# A minibinder for a Flavobacterium NlpE N-terminal domain-containing protein

The target was an NlpE N-terminal domain-containing protein from Flavobacterium.

Target sequence: MKKIILFLLLSVSLYAQEQVFNVQRYCIDEQPFRQGECNVAGNEYSFVFLDTQKHTVVFFLTATKMKYKIVESGVFAPDRNYTFYILENEKGQVTMRINKQHTKIEFMYPNTHIYLTVGKSTKAVHYE

Starting binder: SPELFRLLIETFSRLHDAGDPILMELLKALANSDDPEEDKRIHQEFIQYMASQNPELAEVVAAQ

Predicted starting complex, target first:
């Protein structure tokens, strides 16, 4: 087996492809936006499932599941501490961003911003 | 119920931090489902599994 082929296989294996973020606290900011100050806050159980291989994000907040396709991602230019993801479903587009420390996830809908405090991400069980 | 949510968060956090394989498979199944009736069933199985891993949670869930 060539070293290049082995290295490429190791590179694919090293990339986290499925991650689950445990939401510890949510904070909802509705128009007129107060820049992260919230009119609704809580600590219900929820999670964010991120799969960069399948290009999907699922945001589950207790009673509501929102499923998206990732159509673009990169460094968030206004604040380079964040990675952005342009998400799309039948209702339109929303921007999700995650900070480098993986302690904050934010969803920016047209009329609503949702700010999440998250714990450590955990890779999904993977079968070889 | 505040007690129910506290126990759910605590149990979920513990299993998630441990990388519990059954929890992770249930989360994947819930994430991948496109059927509201399947979503309900998987969510109920998810709650039942967490309750099996925390007797205090099991007691509160049974009281609901």
């Amino acid at each position: 087996m060539k070293k290049i082929i082995l290295f490429l296989l190791l590179s694919v294996s090293l990339y986290a492809q499925e991650q689950v973020f445990n939401v510890q606290r949510y904070c909802i900011d509705e128009q007129p936006f107060r820049q992260g100050e919230c009119n609704v806050a809580g600590n219900e159980y929820s999670f964010v499932f991120l799969d960069t291989q399948k290009h999907t994000v699922v945001f589950f907040l207790t009673a509501t599941k929102m499923k998206y396709k990732i159509v673009e991602s990169g460094v968030f230019a206004p604040d380079r501490n964040y990675t952005f993801y342009i998400l799309e479903n039948e209702k339109g587009q929303v921007t999700m961003r995650i900070n480098k420390q993986h302690t904050k996830i934010e969803f920016m809908y047209p009329n609503t911003h949702i700010y999440l405090t998250v714990g450590k991400s955990t890779k999904a069980v993977h079968y070889e | 119920s505040p007690e129910l949510f506290r126990l759910l968060i605590e149990t979920f956090s513990r299993l998630h931090d441990a990388g519990d394989p059954i929890l992770m498979e249930l989360l994947k199944a819930l994430a991948n489902s496109d059927d509201p009736e399947e979503d309900k069933r998987i969510h109920q199985e998810f709650i039942q599994y967490m309750a099996s891993q925390n007797p205090e949670l099991a007691e509160v869930v049974a009281a609901q």

All structures and binding effects described here are model predictions, and experiments might show something different.

## Helices 1 and 3 at the target's aromatic patch

The first variant carried His43→Ile in helix 3 of the binder. The histidine had rested against target Tyr45 and Phe60 and formed a hydrogen bond with the tyrosine. Predicted affinity decreased, and the starting sequence remained the working design. The variant could not be placed reliably on the target, but isoleucine has neither a flat ring nor polar side-chain atoms, which suggests that hydrophobic bulk alone was not enough here.

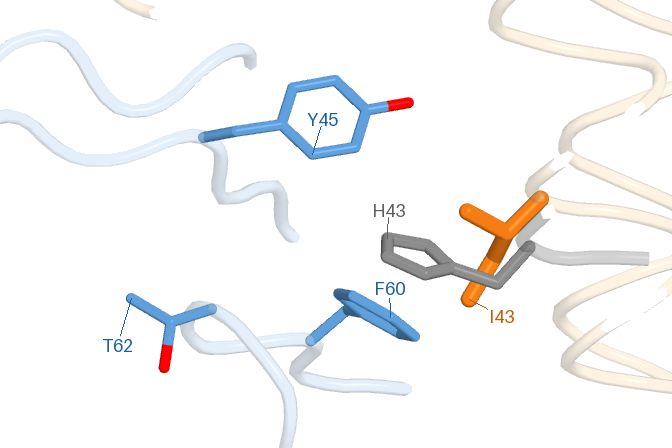
His43→Ile near target Tyr45 and Phe60, with the old side chain in gray, the new one in orange and target residues in blue. Dashes in these pictures mark polar contacts in a single prediction; the text counts only contacts that most of the models share.

Phe12→Leu and His43→Leu replaced two rings together: one in helix 1 that lay against target Asn22 and Phe47, and the histidine beside target Tyr45 and Phe60. The result was a predicted loss. The new contacts were uncertain, though removal of the histidine could have been sufficient, given the preceding variant.

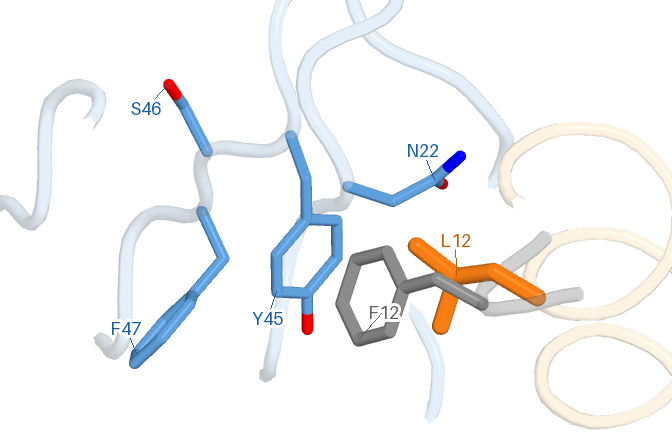
Phe12→Leu, shown with target Asn22, Tyr45 and Phe47.

Ile9→Ser and Phe12→Gln made helix 1 more polar. Binder Ile9 had touched the target loop formed by Asn43, Glu44 and Tyr45, while Phe12 had met target Asn22 and Phe47. Predicted affinity was about the same, and neither mutation was kept. The serine only grazed target Val23 and Gln24, the glutamine lay against target Asn22 and Tyr45, and binder His16 lost hydrogen bonds involving target Val20 and Thr122. These contacts did not explain why the pair was tolerated.

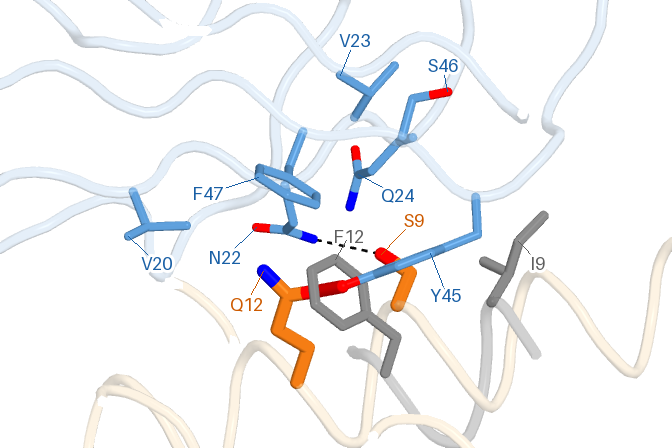
Ile9→Ser and Phe12→Gln among target Asn22, Val23, Gln24, Tyr45 and Phe47.

## The flanks of the patch and the binder's loop

The next variant combined Met24→Arg, Ser33→Glu and Asp39→Tyr. The methionine, in helix 2, had covered target Val20 and Thr122. The other two had both engaged target Lys65, the loop serine through its backbone and the helix 3 aspartate through a salt bridge. This was a poorer predicted binder, with no dependable bound structure. Loss of the salt bridge or a new charge beside the target's valine might have been responsible.

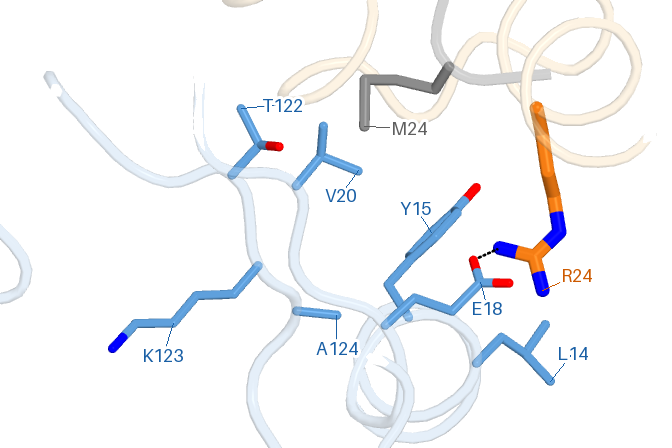
Met24→Arg, with target Glu18, Val20 and Thr122.

Leu8→Tyr and Ser13→Tyr put two large rings on helix 1, where the leucine had touched target Tyr45 and the serine had hydrogen-bonded to target Asn22. The predicted effect was negative. Where the rings settled was unclear, but tyrosine holds its hydroxyl much farther from the backbone than serine does, so it may have been unable to keep that bond.

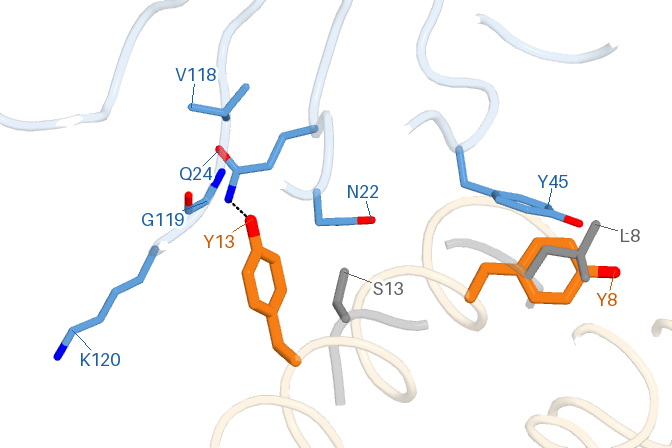
Leu8→Tyr and Ser13→Tyr alongside target Asn22, Gln24 and Tyr45.

His16→Tyr was paired with Lys28→Met. The histidine, in helix 1, had nestled among target Val20, Asn22, Ser121 and Thr122, hydrogen-bonding to the valine's backbone and to the threonine. The lysine, in helix 2, had touched target Phe49 and formed a salt bridge with target Glu18. Together the mutations gave a predicted loss. No reliable arrangement emerged, although methionine cannot form a salt bridge and tyrosine may have fitted poorly into the histidine's polar surroundings.

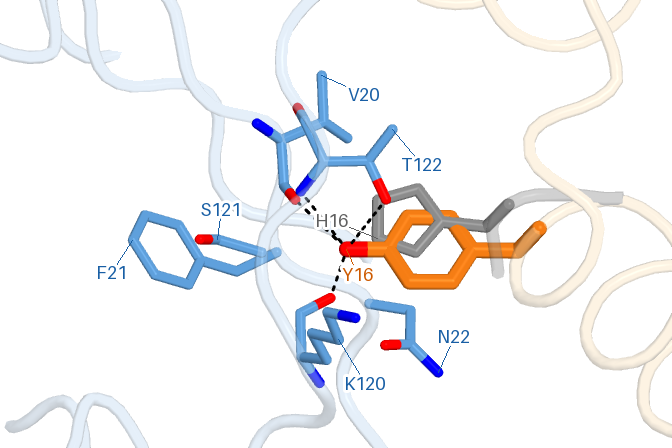
His16→Tyr, shown with target Val20, Asn22, Ser121 and Thr122.

Asn32→Met changed a residue at the end of helix 2 whose backbone had hydrogen-bonded to target Lys67. The predicted effect was roughly neutral, and the working design stayed as it was. The methionine made only glancing contact with target Lys54 and Lys67, and binder Ile47 lost touch with target Tyr45. Apparently little depended on the asparagine side chain.

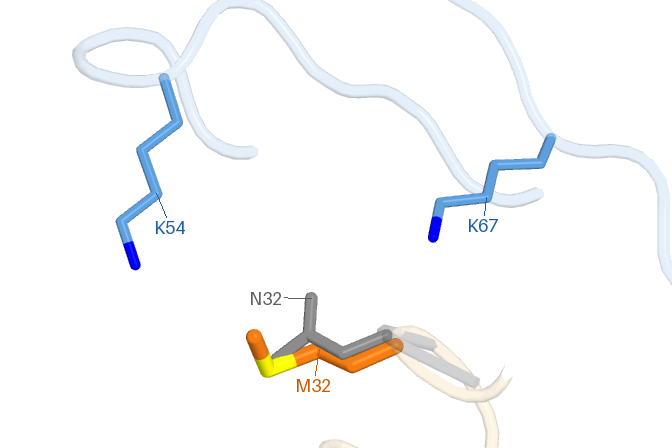
Asn32→Met near target Lys54 and Lys67.

Ala31→Trp, Ser33→Asp and His43→Phe were introduced together. The alanine had sat against target Phe49 and Val58, with a backbone hydrogen bond to target Lys67. The serine's backbone had bonded to target Lys65, and the histidine had met target Tyr45 and Phe60. Predicted affinity decreased, and the binding geometry was uncertain. Tryptophan may have been too large for the alanine's space, while phenylalanine kept a ring at position 43 but could not supply its hydrogen bond.

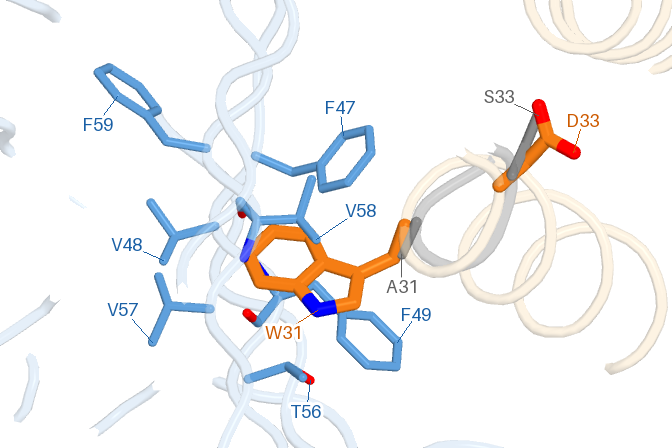
Ala31→Trp and Ser33→Asp laid onto the working design's pose, with target Phe47, Phe49 and Val58.

## Contacts along the target's strands

His16→Phe and Met24→Gln altered two binder residues that had shared target Val20 and Thr122, the histidine also hydrogen-bonding to both. There was no clear predicted gain or loss, and the pair was not carried forward. Without a trustworthy model of the complex, the reason remained open. Since a phenylalanine side chain cannot make the histidine's hydrogen bonds, they may have mattered less than the starting structure suggested.

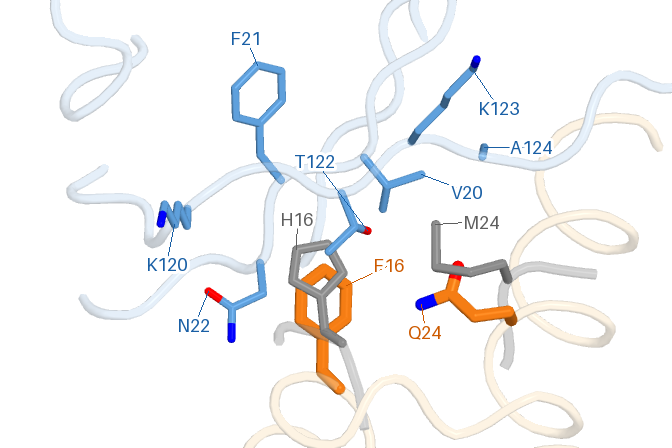
His16→Phe and Met24→Gln, with target Val20, Asn22 and Thr122.

Phe12→Trp, Ala31→Val and Ser33→Tyr each enlarged a side chain. On the target, the phenylalanine had contacted Asn22 and Phe47, the alanine Phe49, Val58 and Lys67, and the serine Lys65. The variant was a poorer predicted binder. Its contacts could not be assigned with confidence, but crowding was plausible, for example from a branched valine where only a methyl group had faced the target's strands.

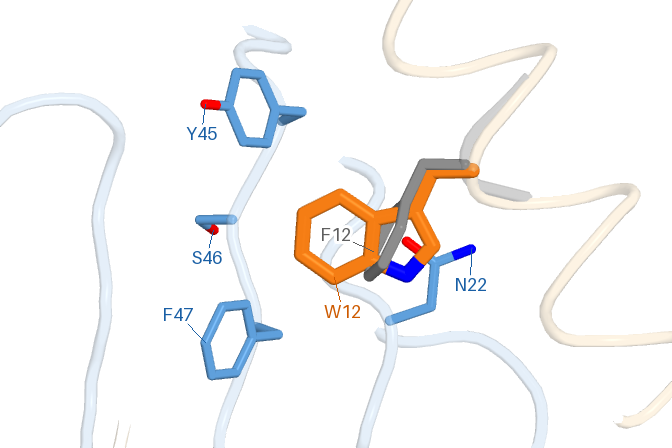
Phe12→Trp superimposed on the working design's pose, beside target Asn22, Tyr45 and Phe47.

On its own, Phe12→Thr removed the ring that had lain against target Asn22 and Phe47. Predicted affinity hardly changed, and the working design kept its phenylalanine. The threonine's placement was unresolved, but this outcome and the earlier one with glutamine both suggested that position 12 did not require an aromatic residue.

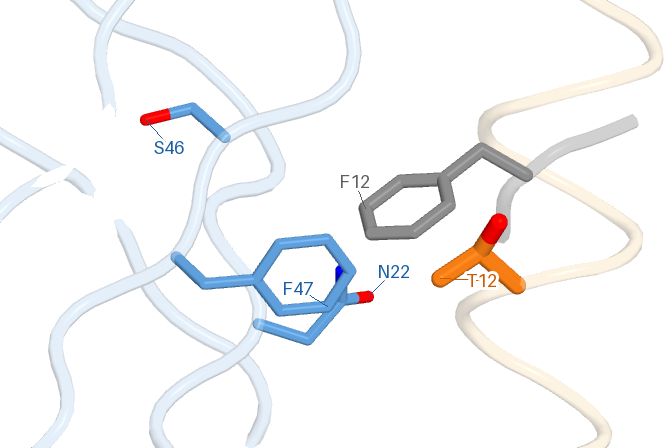
Phe12→Thr near target Asn22, Ser46 and Phe47.

Another variant carried Lys28→Asn, Asn32→Gln and Asp34→Phe. The lysine had paired with target Glu18 and touched target Phe49, while the asparagine's backbone and the loop aspartate's charge had both engaged target Lys67. A predicted loss followed. The bound arrangement was doubtful, but the new side chains were all uncharged, so the missing salt bridges were a reasonable explanation.

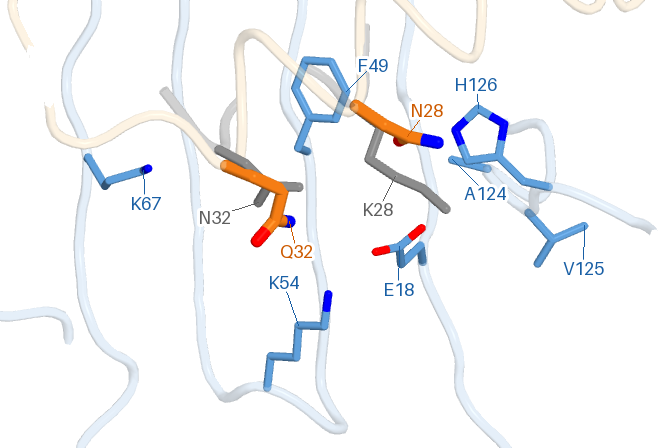
Lys28→Asn and Asn32→Gln, shown with target Glu18, Phe49, Lys54 and Lys67.

Met24→Trp substituted a broad, rigid ring for the flexible chain that had covered target Val20 and Thr122. The predicted effect was about neutral, and the mutation was not retained. The ring could not be located with any certainty. With glutamine also tolerated in an earlier pair, this position appeared to have no strict requirement for shape.

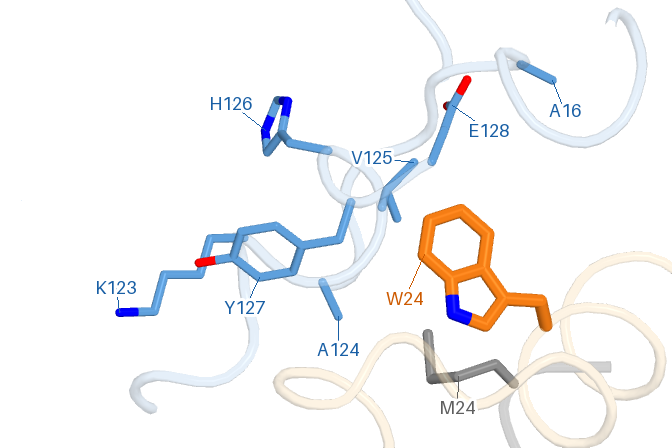
Met24→Trp, with target Lys123, Ala124, Val125 and His126.

## Helix 1 beside target Asn22 and the neighbouring loops

Ser13→Tyr returned in combination with Asp39→Ala and Ile47→Phe. The serine had hydrogen-bonded to target Asn22, the aspartate had paired with target Lys65, and the isoleucine had leaned on target Tyr45. The predicted effect was negative, and the model gave no firm picture of the interface. Tyrosine at position 13 and removal of binder Asp39 had each featured in an earlier predicted loss, so either could have contributed.

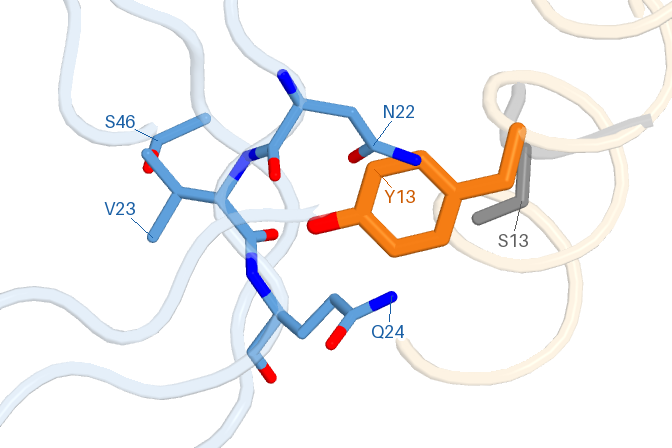
Ser13→Tyr laid onto the working design's pose, near target Asn22, Val23 and Gln24.

Ser13→Asp placed a carboxylate where a hydroxyl had bonded to target Asn22. Predicted affinity stayed about level, leaving the working design unchanged. The aspartate preserved the hydrogen bond, although binder Phe12 lost contact with target Phe47. One short polar side chain seemed able to stand in for another.

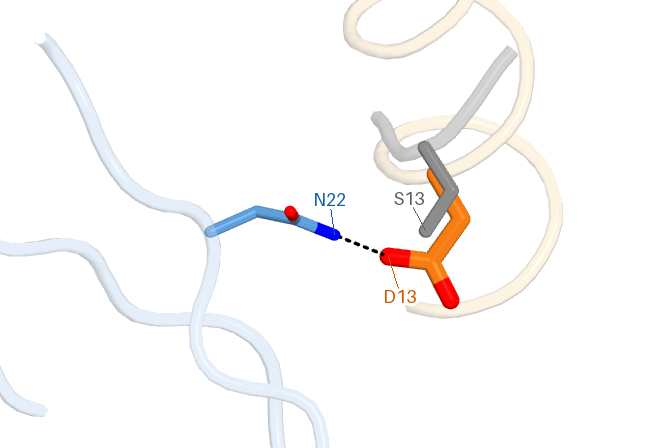
Ser13→Asp beside target Asn22.

Ile9→Lys put a long, positively charged side chain in place of the branched hydrocarbon that had touched target Asn43, Glu44 and Tyr45. The predicted gain was large, and this variant became the working design. The lysine lay along target Gln24 and Tyr45 and hydrogen-bonded to the backbone of target Val23 and Gln24. It probably suited the site because its carbon chain could still pack against the tyrosine while its amino group reached polar atoms nearby. Isoleucine had no such group, and the serine tried earlier lacked the reach.

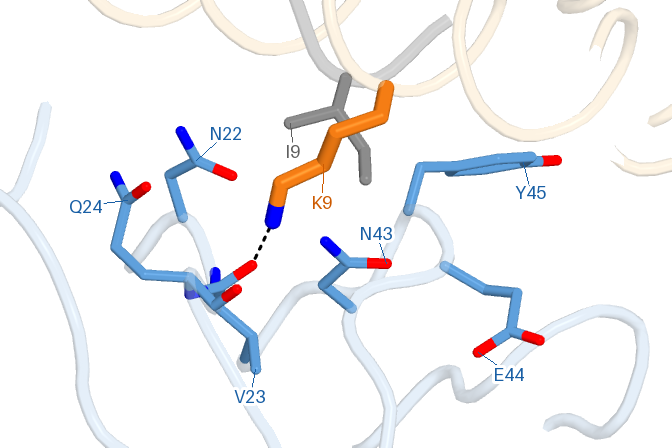
Ile9→Lys among target Val23, Gln24, Asn43, Glu44 and Tyr45.

## Helix 2 and its neighbours over the target's phenylalanines

Phe5→Gln and Leu30→Phe were added to the design containing Lys9. Binder Phe5 had rested on target Glu44, and binder Leu30 had contacted target Phe47, Phe60 and Lys65, with a backbone hydrogen bond to that lysine. Predicted affinity increased greatly, and both mutations entered the working design.

Each new residue kept its predecessor's partners. Elsewhere, the backbone of binder Ser33 gained a hydrogen bond to target Lys67, binder Phe46 came against target Phe47, and binder Lys9 lost its bond to target Val23. A ring at position 30 may have filled the aromatic patch more fully, and glutamine may have been a more suitable neighbour for a glutamate, but neither mutation was tested alone.

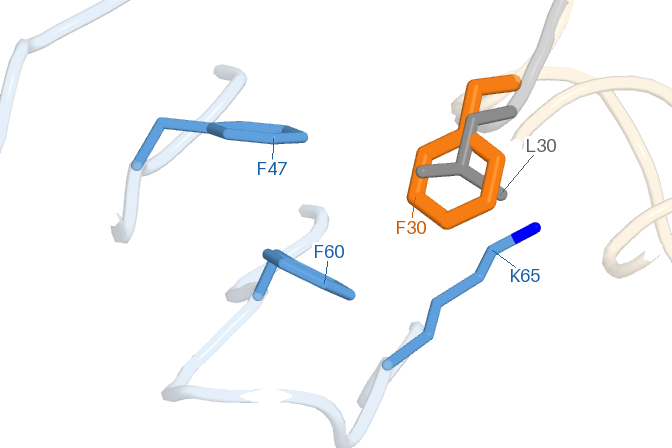
Leu30→Phe, shown with target Phe47, Phe60 and Lys65.

Leu8→Phe, Lys28→Arg and Asp39→Pro came next. In the working design, the leucine touched target Tyr45, while the lysine and aspartate formed salt bridges with target Glu18 and Lys65, respectively. The variant was a far poorer predicted binder and was set aside.

The phenylalanine still met target Tyr45, and the arginine kept the salt bridge while reaching target Phe49, but the proline scarcely contacted target Lys65. Binder Ser33 lost its bond to target Lys67, and binder Phe46 and Met50 parted from target Phe47 and Tyr45, respectively. Proline was a plausible cause, since it removed a charge pair and may have disturbed helix 3, although the other mutations could not be excluded.

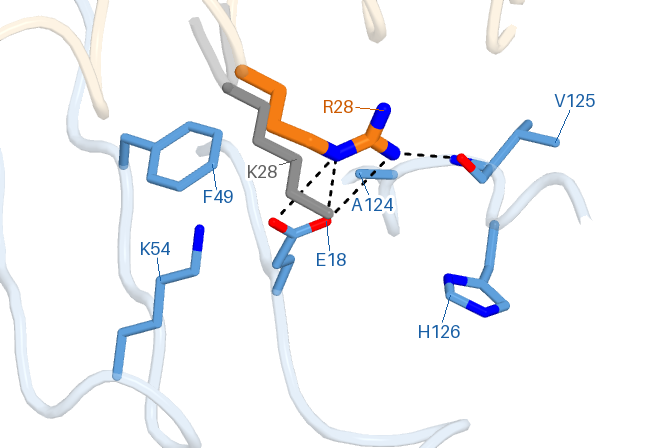
Lys28→Arg near target Glu18 and Phe49.

Ser13→Asp and Lys28→Arg were then combined with Phe46→Ile. The serine had bonded to target Asn22, the lysine had paired with target Glu18, and the helix 3 phenylalanine had touched target Phe47. The combination brought a predicted gain, and all three mutations were carried forward.

The aspartate kept the hydrogen bond, the arginine added contact with target Phe49 to its salt bridge, and the isoleucine merely brushed target Tyr45. Binder His16 gained hydrogen bonds to target Asn22 and the backbone of target Lys120, whereas binder Lys9 lost those to the backbone of target Gln24 and Asn43. Arginine's flat, charged end may have suited a site with both an acid and an aromatic ring, and the new histidine bonds may have helped, but no single mutation could be credited.

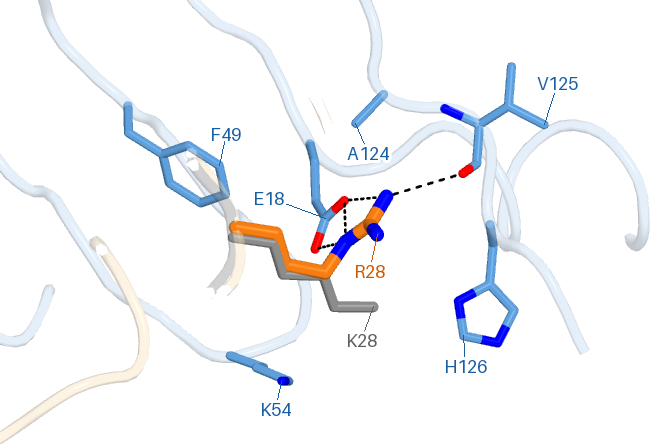
Lys28→Arg, with target Glu18, Phe49, Lys54 and His126.

## The interface as a whole

The best design overall carried Phe5→Gln, Ile9→Lys, Ser13→Asp, Lys28→Arg, Leu30→Phe and Phe46→Ile. It was a far better predicted binder than the starting sequence, and its interface was modelled with confidence.

Final binder: SPELQRLLKETFDRLHDAGDPILMELLRAFANSDDPEEDKRIHQEIIQYMASQNPELAEVVAAQ

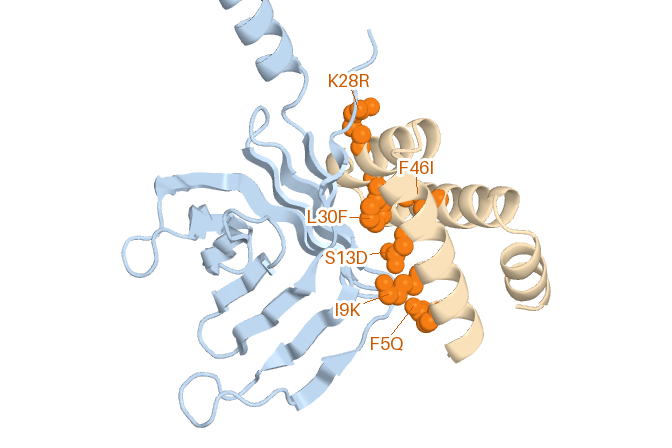
The whole final complex, with the target in pale blue, the binder in pale orange and side chains that differ from the start as orange spheres.

The predictions favored a binder that covered target Tyr45, Phe47, Phe49 and Phe60 with largely nonpolar side chains, supplied here by Leu8, Phe12, Leu27, Phe30, Ala31 and Met50. Beside the target's tyrosine, they favored residues able both to pack and to hydrogen-bond, and single mutations gave the clearest support to lysine at binder position 9 and histidine at 43. The lysine's hydrogen bonds disappeared as the design improved further, so its value probably did not rest on any one of them.

Around this centre, the favored design offered complementary polar groups: Gln5 beside target Glu44, a short polar residue at position 13 for target Asn22, Arg28 for target Glu18, and Asp34 and Asp39 for target Lys67 and Lys65. Binder positions 12, 16, 24 and 32 each accepted at least one quite different side chain with little predicted change, despite their contacts.

The predictions argued against a purely hydrophobic replacement for binder His43. With less certainty, because the mutations came in groups, they also argued against removing the charges at binder positions 28, 34 and 39, placing proline in helix 3, putting tyrosine at 13, or enlarging the small residues at 31 and 33.